Side-chain substitutions in a minibinder against a DUF1917 protein

The target was a DUF1917 domain-containing protein from Neoptera: MDAKFVFKCDVASKEIKNDCTLNPTDVTKGEAPWLWAKNNKYSLENVNGYCKVGKWMLFLSKADVNGIWTKIKEAVKTGDLWDAKVSTSADSEPLHAVIIYTKDYTDLDDVISVLDFLETSDIKPQGEVIRYKTDKQTGAGIYSRFNQKASIYDSKTIRQLKNNKRITDYFKPI

The starting design was a minibinder of 72 residues: MSFEQFVAFYYAAVYAFNKAEEAGSREEFDAAFPKLSPEKLAGLWDVLAENPPTVPEDYTEEQGEALLRELQ

In silico complex, binder last:
Amino acid sequence: MDAKFVFKCDVASKEIKNDCTLNPTDVTKGEAPWLWAKNNKYSLENVNGYCKVGKWMLFLSKADVNGIWTKIKEAVKTGDLWDAKVSTSADSEPLHAVIIYTKDYTDLDDVISVLDFLETSDIKPQGEVIRYKTDKQTGAGIYSRFNQKASIYDSKTIRQLKNNKRITDYFKPI
Amino acid sequence: MSFEQFVAFYYAAVYAFNKAEEAGSREEFDAAFPKLSPEKLAGLWDVLAENPPTVPEDYTEEQGEALLRELQ
Repeated sequence: MDAKFVFKCDVASKEIKNDCTLNPTDVTKGEAPWLWAKNNKYSLENVNGYCKVGKWMLFLSKADVNGIWTKIKEAVKTGDLWDAKVSTSADSEPLHAVIIYTKDYTDLDDVISVLDFLETSDIKPQGEVIRYKTDKQTGAGIYSRFNQKASIYDSKTIRQLKNNKRITDYFKPI
Repeated sequence: MSFEQFVAFYYAAVYAFNKAEEAGSREEFDAAFPKLSPEKLAGLWDVLAENPPTVPEDYTEEQGEALLRELQ
């Protein structure tokens, strides 16, 4: 369980589990920094904790964010998306961040299927490259570099990475 | 190979491939992977050249060089 995930802004936490009608543009960051949509069917306990959770990230204008958030809440209810959150209003921030979680960044089929959904549902803007990051640094080694500032994937590169999994053949002895 | 090692290797290979293409020097690509046999180098190049890939847009040259050093 991700303790920071569980204890994030709870002003709307009961509304996450029930059809919350709050729009992100109508809530200030001081009231609640995020609004949540959670899929109650799935438990983080079955995903080896939060260490494999990753997220697609969108940055939407105030003109677009309420409509897109409505689509996201419905997709979470139907199970097309797992968990999501959207940032609320701040005068200094012209864009709202929309975070769409996936359970396991190593499950490329799932991460890509979520991207496919975002594209076909018009949640993701056409022609825009969106980024994917993990929530956690893992232990020592190469992985930690991908969590600093650079995205581990983006919408332009992730399918190529999956399609090129054959490169692992070049590490094998034969 | 762990998934994390695969991703690191993939991006290092993509970086090395793109750098070699830009320089017009296949030798630079081969030099980036001194532990690979000539047959494996040719195969790796062919996989990358089949549909030339890119790294994420926020990926830096510093990250590419660091990943290559860790693979050597």

Structures and binding changes alike were computed for each variant, not measured.

The site spanned a target strand, I152 to D154, and nearby helical residues, including F146, L161, N164, R166, I167, Y170 and F171. The binder's first helix lay against L161 and I167, with Y10 hydrogen-bonded to target N164 and Y11 to the backbone of target I152. Its third helix met Y170, the following loop ran beside the strand, and its fourth helix reached R145 and F146.

Each step below was made on the best design so far, called the parent sequence, and compared with it. All substitutions were in the binder, and all residues numbered above 100 belong to the target.

1. The first step combined Y to F at position 10 with R to E at position 26. Predicted binding was sharply down. In the parent, Y10 lay against target L161, N164 and I167 and hydrogen-bonded to N164, while R26, in the second helix, had no lasting contact. The variant could not be placed reliably on the target. Loss of the tyrosine hydroxyl was a plausible cause, but its effect was not separated from the charge reversal.

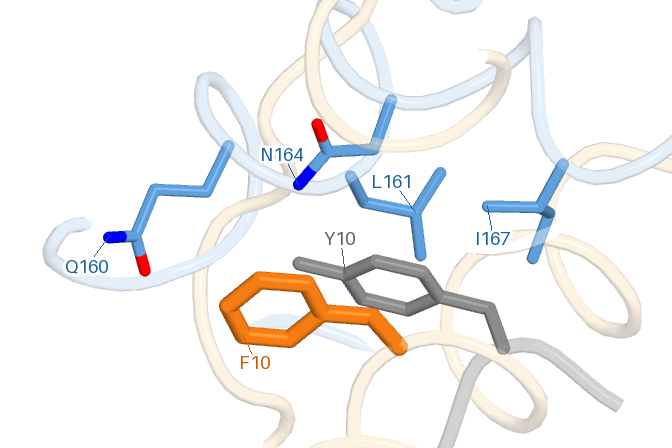
Y to F at position 10, overlaid on the parent's pose near target Q160, L161, N164 and I167, with the old side chain gray, the new one orange and target residues blue. The close-ups each come from a single predicted structure, whose polar contacts are dashed; the text goes by what most predictions agree on, which may be fewer bonds.

2. Next came F to W at position 9 and L to H at position 44. According to the prediction, this variant bound worse than the parent. F9 had rested on target I167 and F171, and L44 on I167 and Y170. W9 found no stable contact, H44 only grazed T168, and binder M1 lost T168 and F171. Poorer coverage of this hydrophobic patch probably explained the decline, though either substitution could have been responsible.

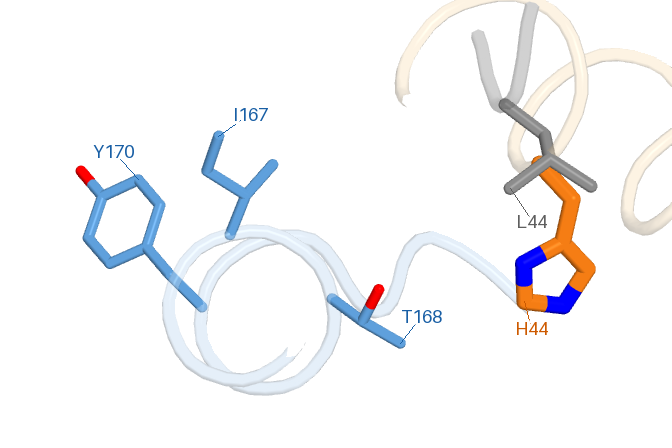
L to H at position 44, beside target I167, T168 and Y170.

3. With K to S at position 40, the modelled interface bound about as well as before. Both side chains touched target Y170 from the third helix, suggesting that lysine's length and charge added little there. The parent was retained.

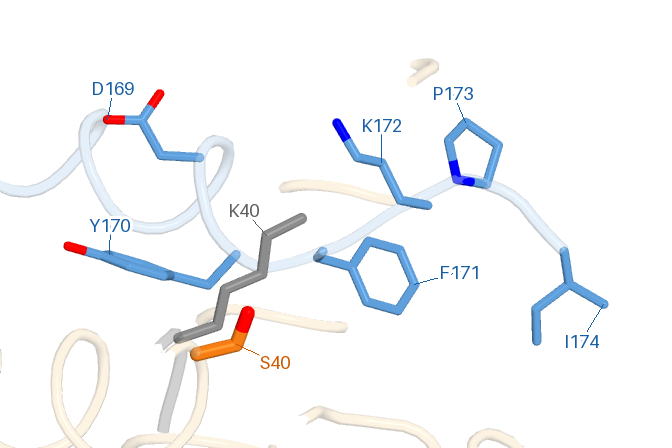
K to S at position 40, with target residues D169 through I174.

4. V to N at position 55, together with Q to V at position 63, yielded a binder expected to grip far less firmly. V55, in the loop, had only brushed target T157, and Q63, in the fourth helix, had only brushed A150. The variant had no dependable bound arrangement, and those faint contacts did not explain so large a loss.

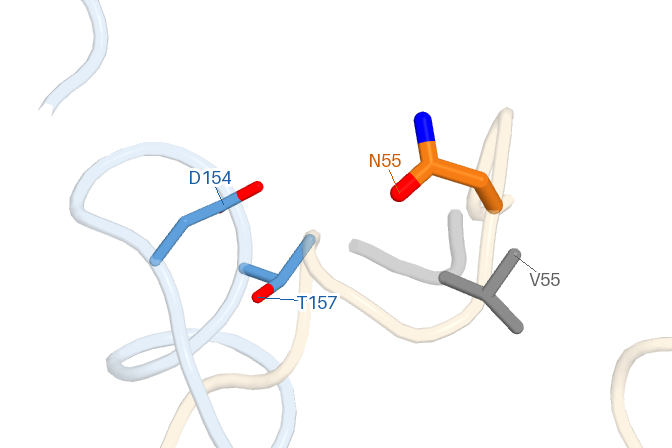
V to N at position 55, overlaid on the parent's pose near target D154 and T157.

5. After Y to F at position 11 and D to I at position 58, the binder was predicted to bind more loosely. Y11 had touched target F146 and L161 and hydrogen-bonded to the I152 backbone, whereas F11 scarcely reached I152. D58 had bonded to both the backbone and side chain of target S151, whereas I58 simply lay against R131 and S151 through Y153. Binder Y10 also shifted its hydrogen bonding from N164 to Q160. Both substitutions removed polar links around the target strand, so either may have contributed.

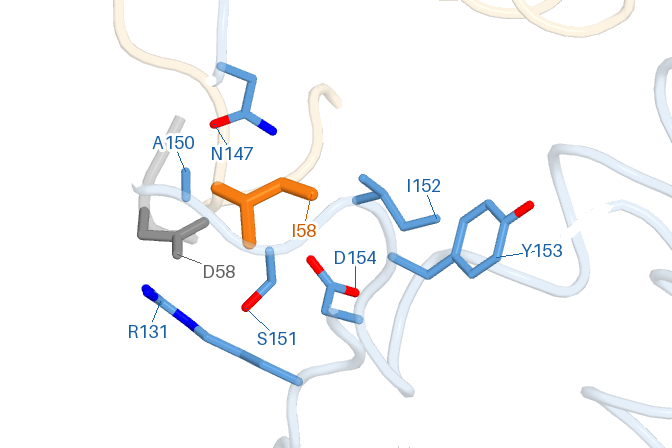
D to I at position 58, near target R131 and A150 through D154.

6. For T to H at position 54 with D to Y at position 58, computed binding was down. H54 kept the bond to target Q160, which came from the binder's backbone and needed no particular side chain. Y58 kept the bond to the target S151 backbone but lost the one to its side chain, and neighboring E57 lost its backbone bond to D154. A bulky ring may have fitted this loop less well than aspartate, although it was not tested alone.

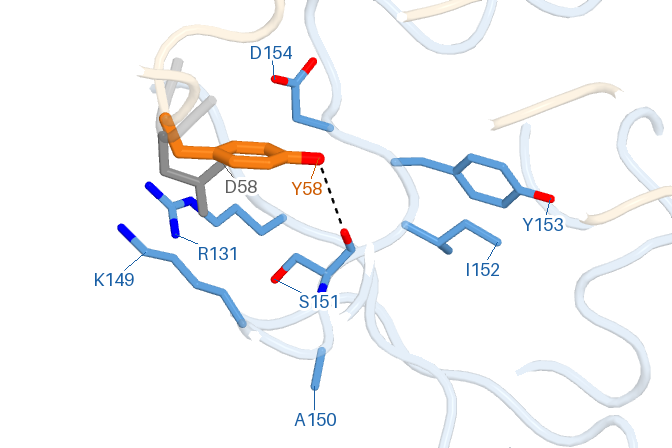
D to Y at position 58, near target R131, A150, S151 and D154.

7. This step paired V to D at position 47 with P to S at position 53. The variant was predicted to bind better than the parent. V47 had merely leaned on target Y170; D47 kept that contact, hydrogen-bonded to Y170 and formed a salt bridge with R166. S53 stayed against target Q160, as proline had, and added a hydrogen bond to N164. Nearby packing shifted, with target I167 gaining binder L48 and losing F6 and F9. Both new side chains found polar partners, so neither could take sole credit. The pair was carried forward in the parent sequence.

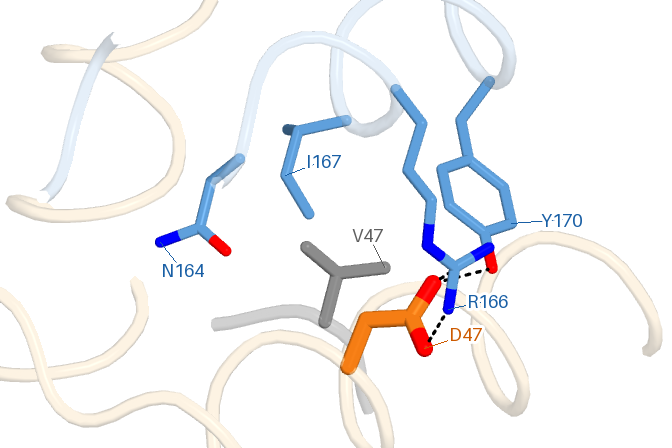
V to D at position 47, with target N164, R166, I167 and Y170.

8. With L to W at position 44, the modelled interface bound worse. Tryptophan kept leucine's contacts with target I167 and Y170 and also reached F171, but binder D47 no longer packed against Y170, and N51 lost N164. The larger ring seemed to gain its extra contact at its neighbors' expense, and L44 stayed.

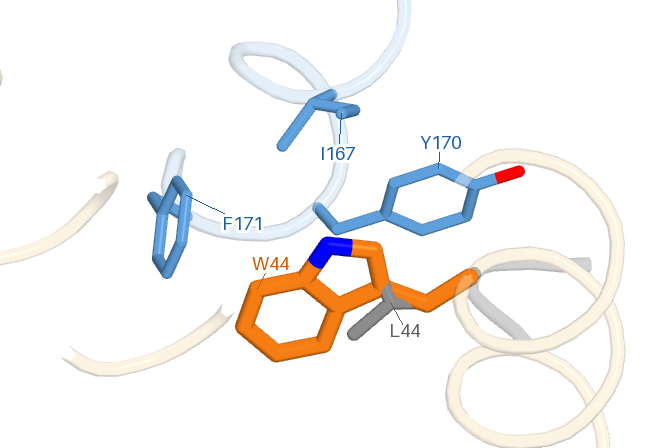
L to W at position 44, against target I167, Y170 and F171.

9. F to D at position 6, combined with L to W at position 48, gave a binder with a much weaker predicted grip. F6 had lain against target K165 and T168, and L48 against I167. No trustworthy complex emerged for the variant. A carboxylate near nonpolar surface or a crowded tryptophan could each have been costly, and this step did not distinguish them.

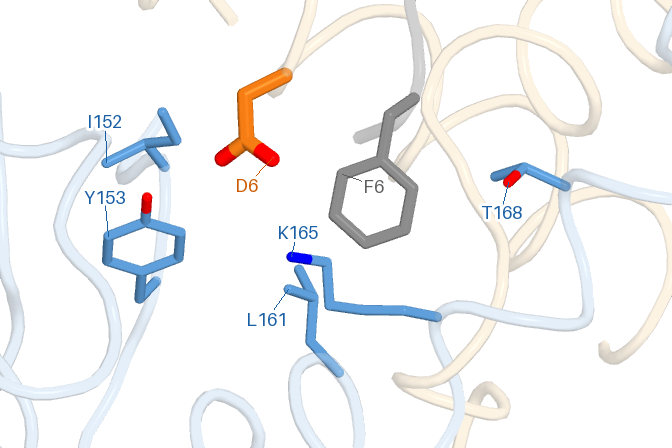
F to D at position 6, overlaid on the parent's pose near target L161, K165 and T168.

10. After Y to Q at position 10 and Q to V at position 63, the binder was expected to bind far more loosely. Y10 had covered target L161, N164 and I167, while Q63 only skimmed F146 and A150. The variant's placement was too uncertain to read new contacts. Losing the aromatic ring was a reasonable explanation, but V63 had also accompanied the large loss in step 4.

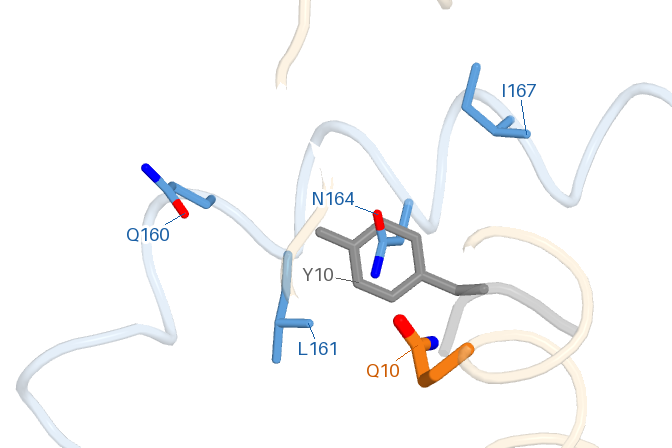
Y to Q at position 10, with target Q160, L161, N164 and I167.

11. For Y to A at position 11, predicted binding fell steeply. Y11 had hydrogen-bonded to the backbone of target I152, and the alanine variant had no reliable docking position. Alanine has neither the hydroxyl nor the ring that holds it out from the helix. As a lone substitution, this pointed to Y11 as an anchor in this parent, consistent with step 5.

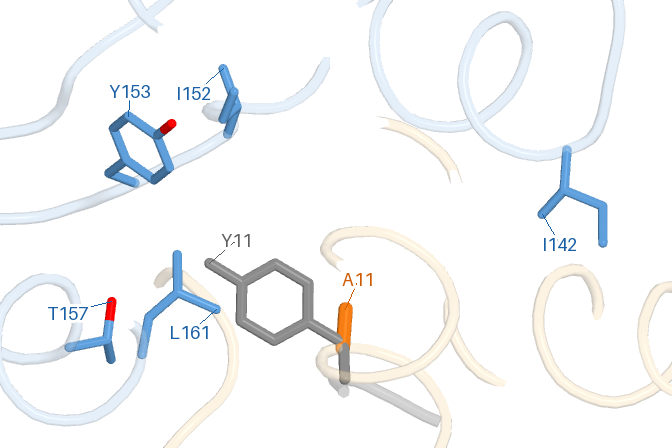
Y to A at position 11, near target I142, I152, Y153, T157 and L161.

12. The next substitution was F to Q at position 6. According to the prediction, the variant bound better than the parent. F6 had contacted target K165 and T168, while Q6 touched only T168, and binder L44 lost I167. The contacts therefore did not explain the gain, though a neutral polar side chain may have suited these polar neighbors better than a phenyl ring. Q6 joined D47 and S53 in the parent sequence.

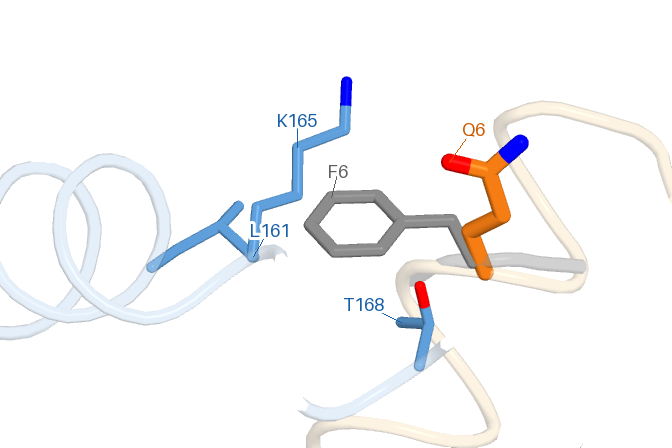
F to Q at position 6, beside target L161, K165 and T168.

13. With Y to M at position 10, the computed interface bound far worse. Methionine still touched target L161, N164 and I167 and even added T168. Elsewhere, binder N51 gained a backbone bond to N164 and P56 lost T157. These small shifts hardly accounted for the drop, which suggested that tyrosine's shape or hydroxyl supplied something a flexible chain could not.

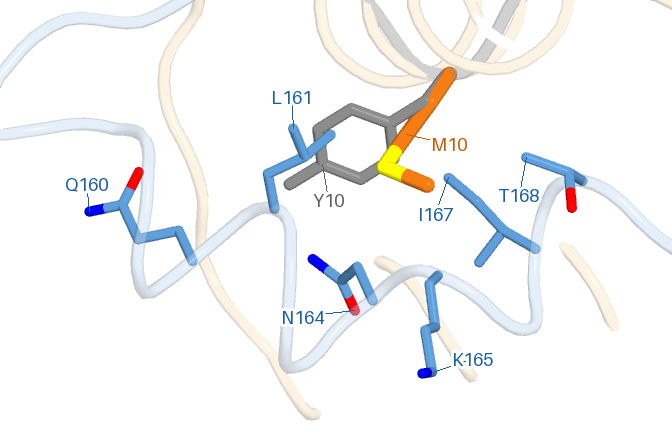
Y to M at position 10, among target L161, N164, I167 and T168.

14. V to Y at position 7, with Y to W at position 10, yielded a binder predicted to hold the target far less firmly. V7 had touched target L161; Y7 also reached I152 and Y153 and bonded to the I152 backbone, while binder Y11 lost its own bond there. W10 kept L161 but gave up N164 and I167. The two larger rings may have disturbed both original tyrosines, though their effects were not separated.

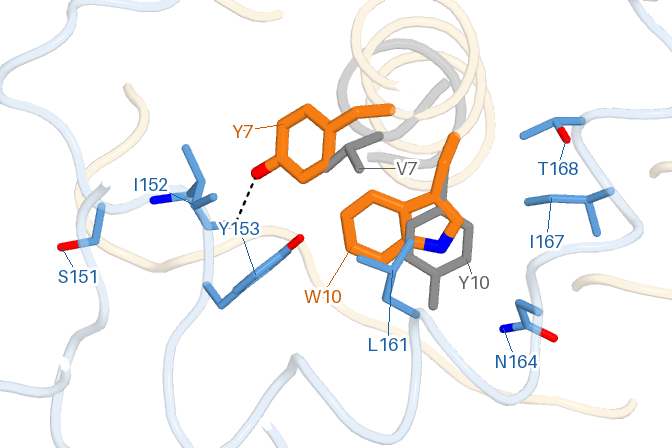
V to Y at position 7 and Y to W at position 10, near target I152, Y153, L161, N164 and I167.

15. After E to D at position 57, the binder was expected to bind much as before. This loop residue kept its backbone bond to target D154 but lost its contact with V129. The shorter side chain formed a salt bridge with target K156 while sitting close to the negatively charged D154, so attraction and repulsion may have cancelled. The parent kept E57.

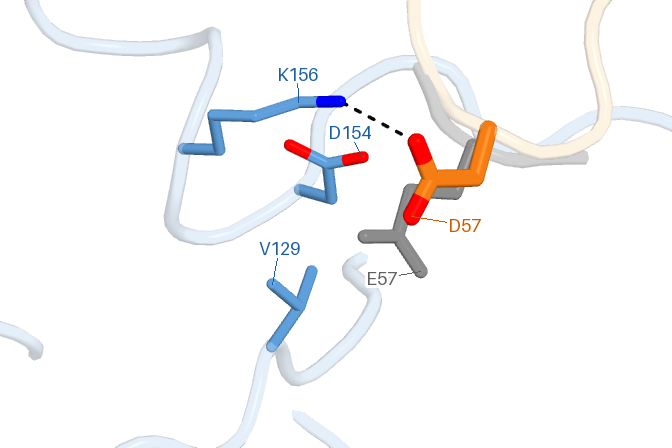
E to D at position 57, with target V129, D154 and K156.

16. For G to M at position 43 with E to N at position 57, modelled binding was far down. G43 had made a backbone hydrogen bond to target Y170, which M43 only pressed against. N57 lost E57's contact with V129 and backbone bond to D154, merely grazing R131 and D154. In the same loop, S53 switched its bond from N164 to Q160, and T54 lost a bond to Q160. Disrupted hydrogen bonding in either region could have caused the loss.

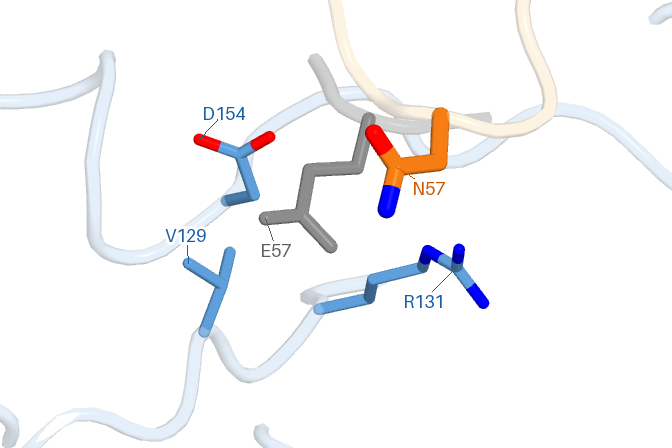
E to N at position 57, with target V129, R131 and D154.

17. This step combined V to L at position 7 with Q to F at position 63. The prediction had the variant binding better than the parent. Where V7 had touched target L161, L7 also reached Y143, I152 and Y153. Q63 had hovered near Q148, K149 and A150, whereas F63 settled against I142, Y143 and F146, a nonpolar surface well suited to an aromatic ring. Binder Y10 gained a bond to the L161 backbone, although D58 lost a salt bridge with R131. Better hydrophobic packing probably drove the gain, and both substitutions entered the parent sequence.

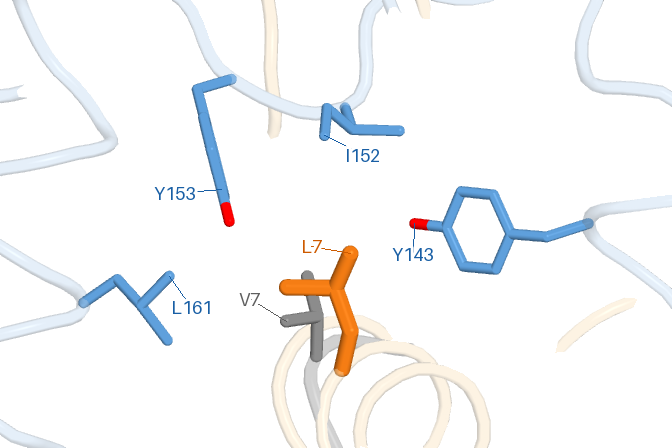
V to L at position 7, among target Y143, I152, Y153 and L161.

18. With L to V at position 7, the modelled interface bound about the same. V7 lost target L161 but kept Y143, I152 and Y153. Binder Y11 exchanged its bond to I152 for one to T157, Y10 lost its bond to L161, and D58 regained the R131 salt bridge. Because F63 remained while position 7 reverted, the gain in step 17 appeared to come mainly from the phenylalanine. The parent kept L7.

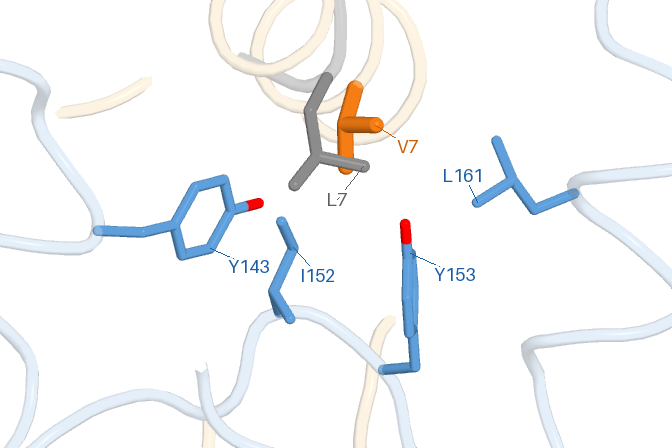
L to V at position 7, among target Y143, I152, Y153 and L161.

The best design was the variant from step 17, predicted to bind far better than the start. It carried Q6, L7, D47, S53 and F63, and its sequence was: MSFEQQLAFYYAAVYAFNKAEEAGSREEFDAAFPKLSPEKLAGLWDDLAENPSTVPEDYTEEFGEALLRELQ

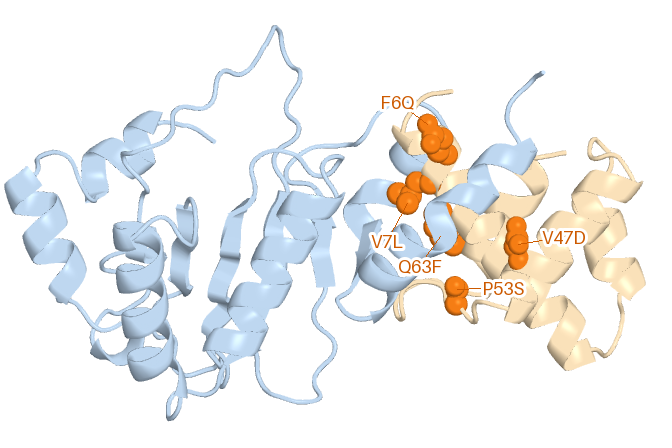
The final complex, with the target pale blue, the binder pale orange and side chains that differ from the start as orange spheres.

Against this target, the predictions favored tyrosines at binder positions 10 and 11, the first lying across target L161, N164 and I167 and the second reaching the strand at I152. Around them they favored an aromatic ring at position 63 for target I142, Y143 and F146, either leucine or valine at 7, and leucine at 44 for I167 and Y170. Among polar residues, they preferred glutamine to phenylalanine at 6, and favored aspartate at 47, facing target R166 and Y170, together with serine at 53. Aspartate at 58, bonded to target S151, also seemed worth keeping, although it was only ever replaced alongside another residue.

The predictions argued most clearly against replacing Y10, shortening Y11 to alanine or enlarging L44 to tryptophan. With less certainty, they disfavored valine at 63 and substitutions that disturbed the backbone bonds of G43 and E57. Serine at 40 and aspartate at 57 were tolerated. Touching more of the target was not enough by itself: the favored side chains appeared to match the local chemistry while leaving room for their neighbors.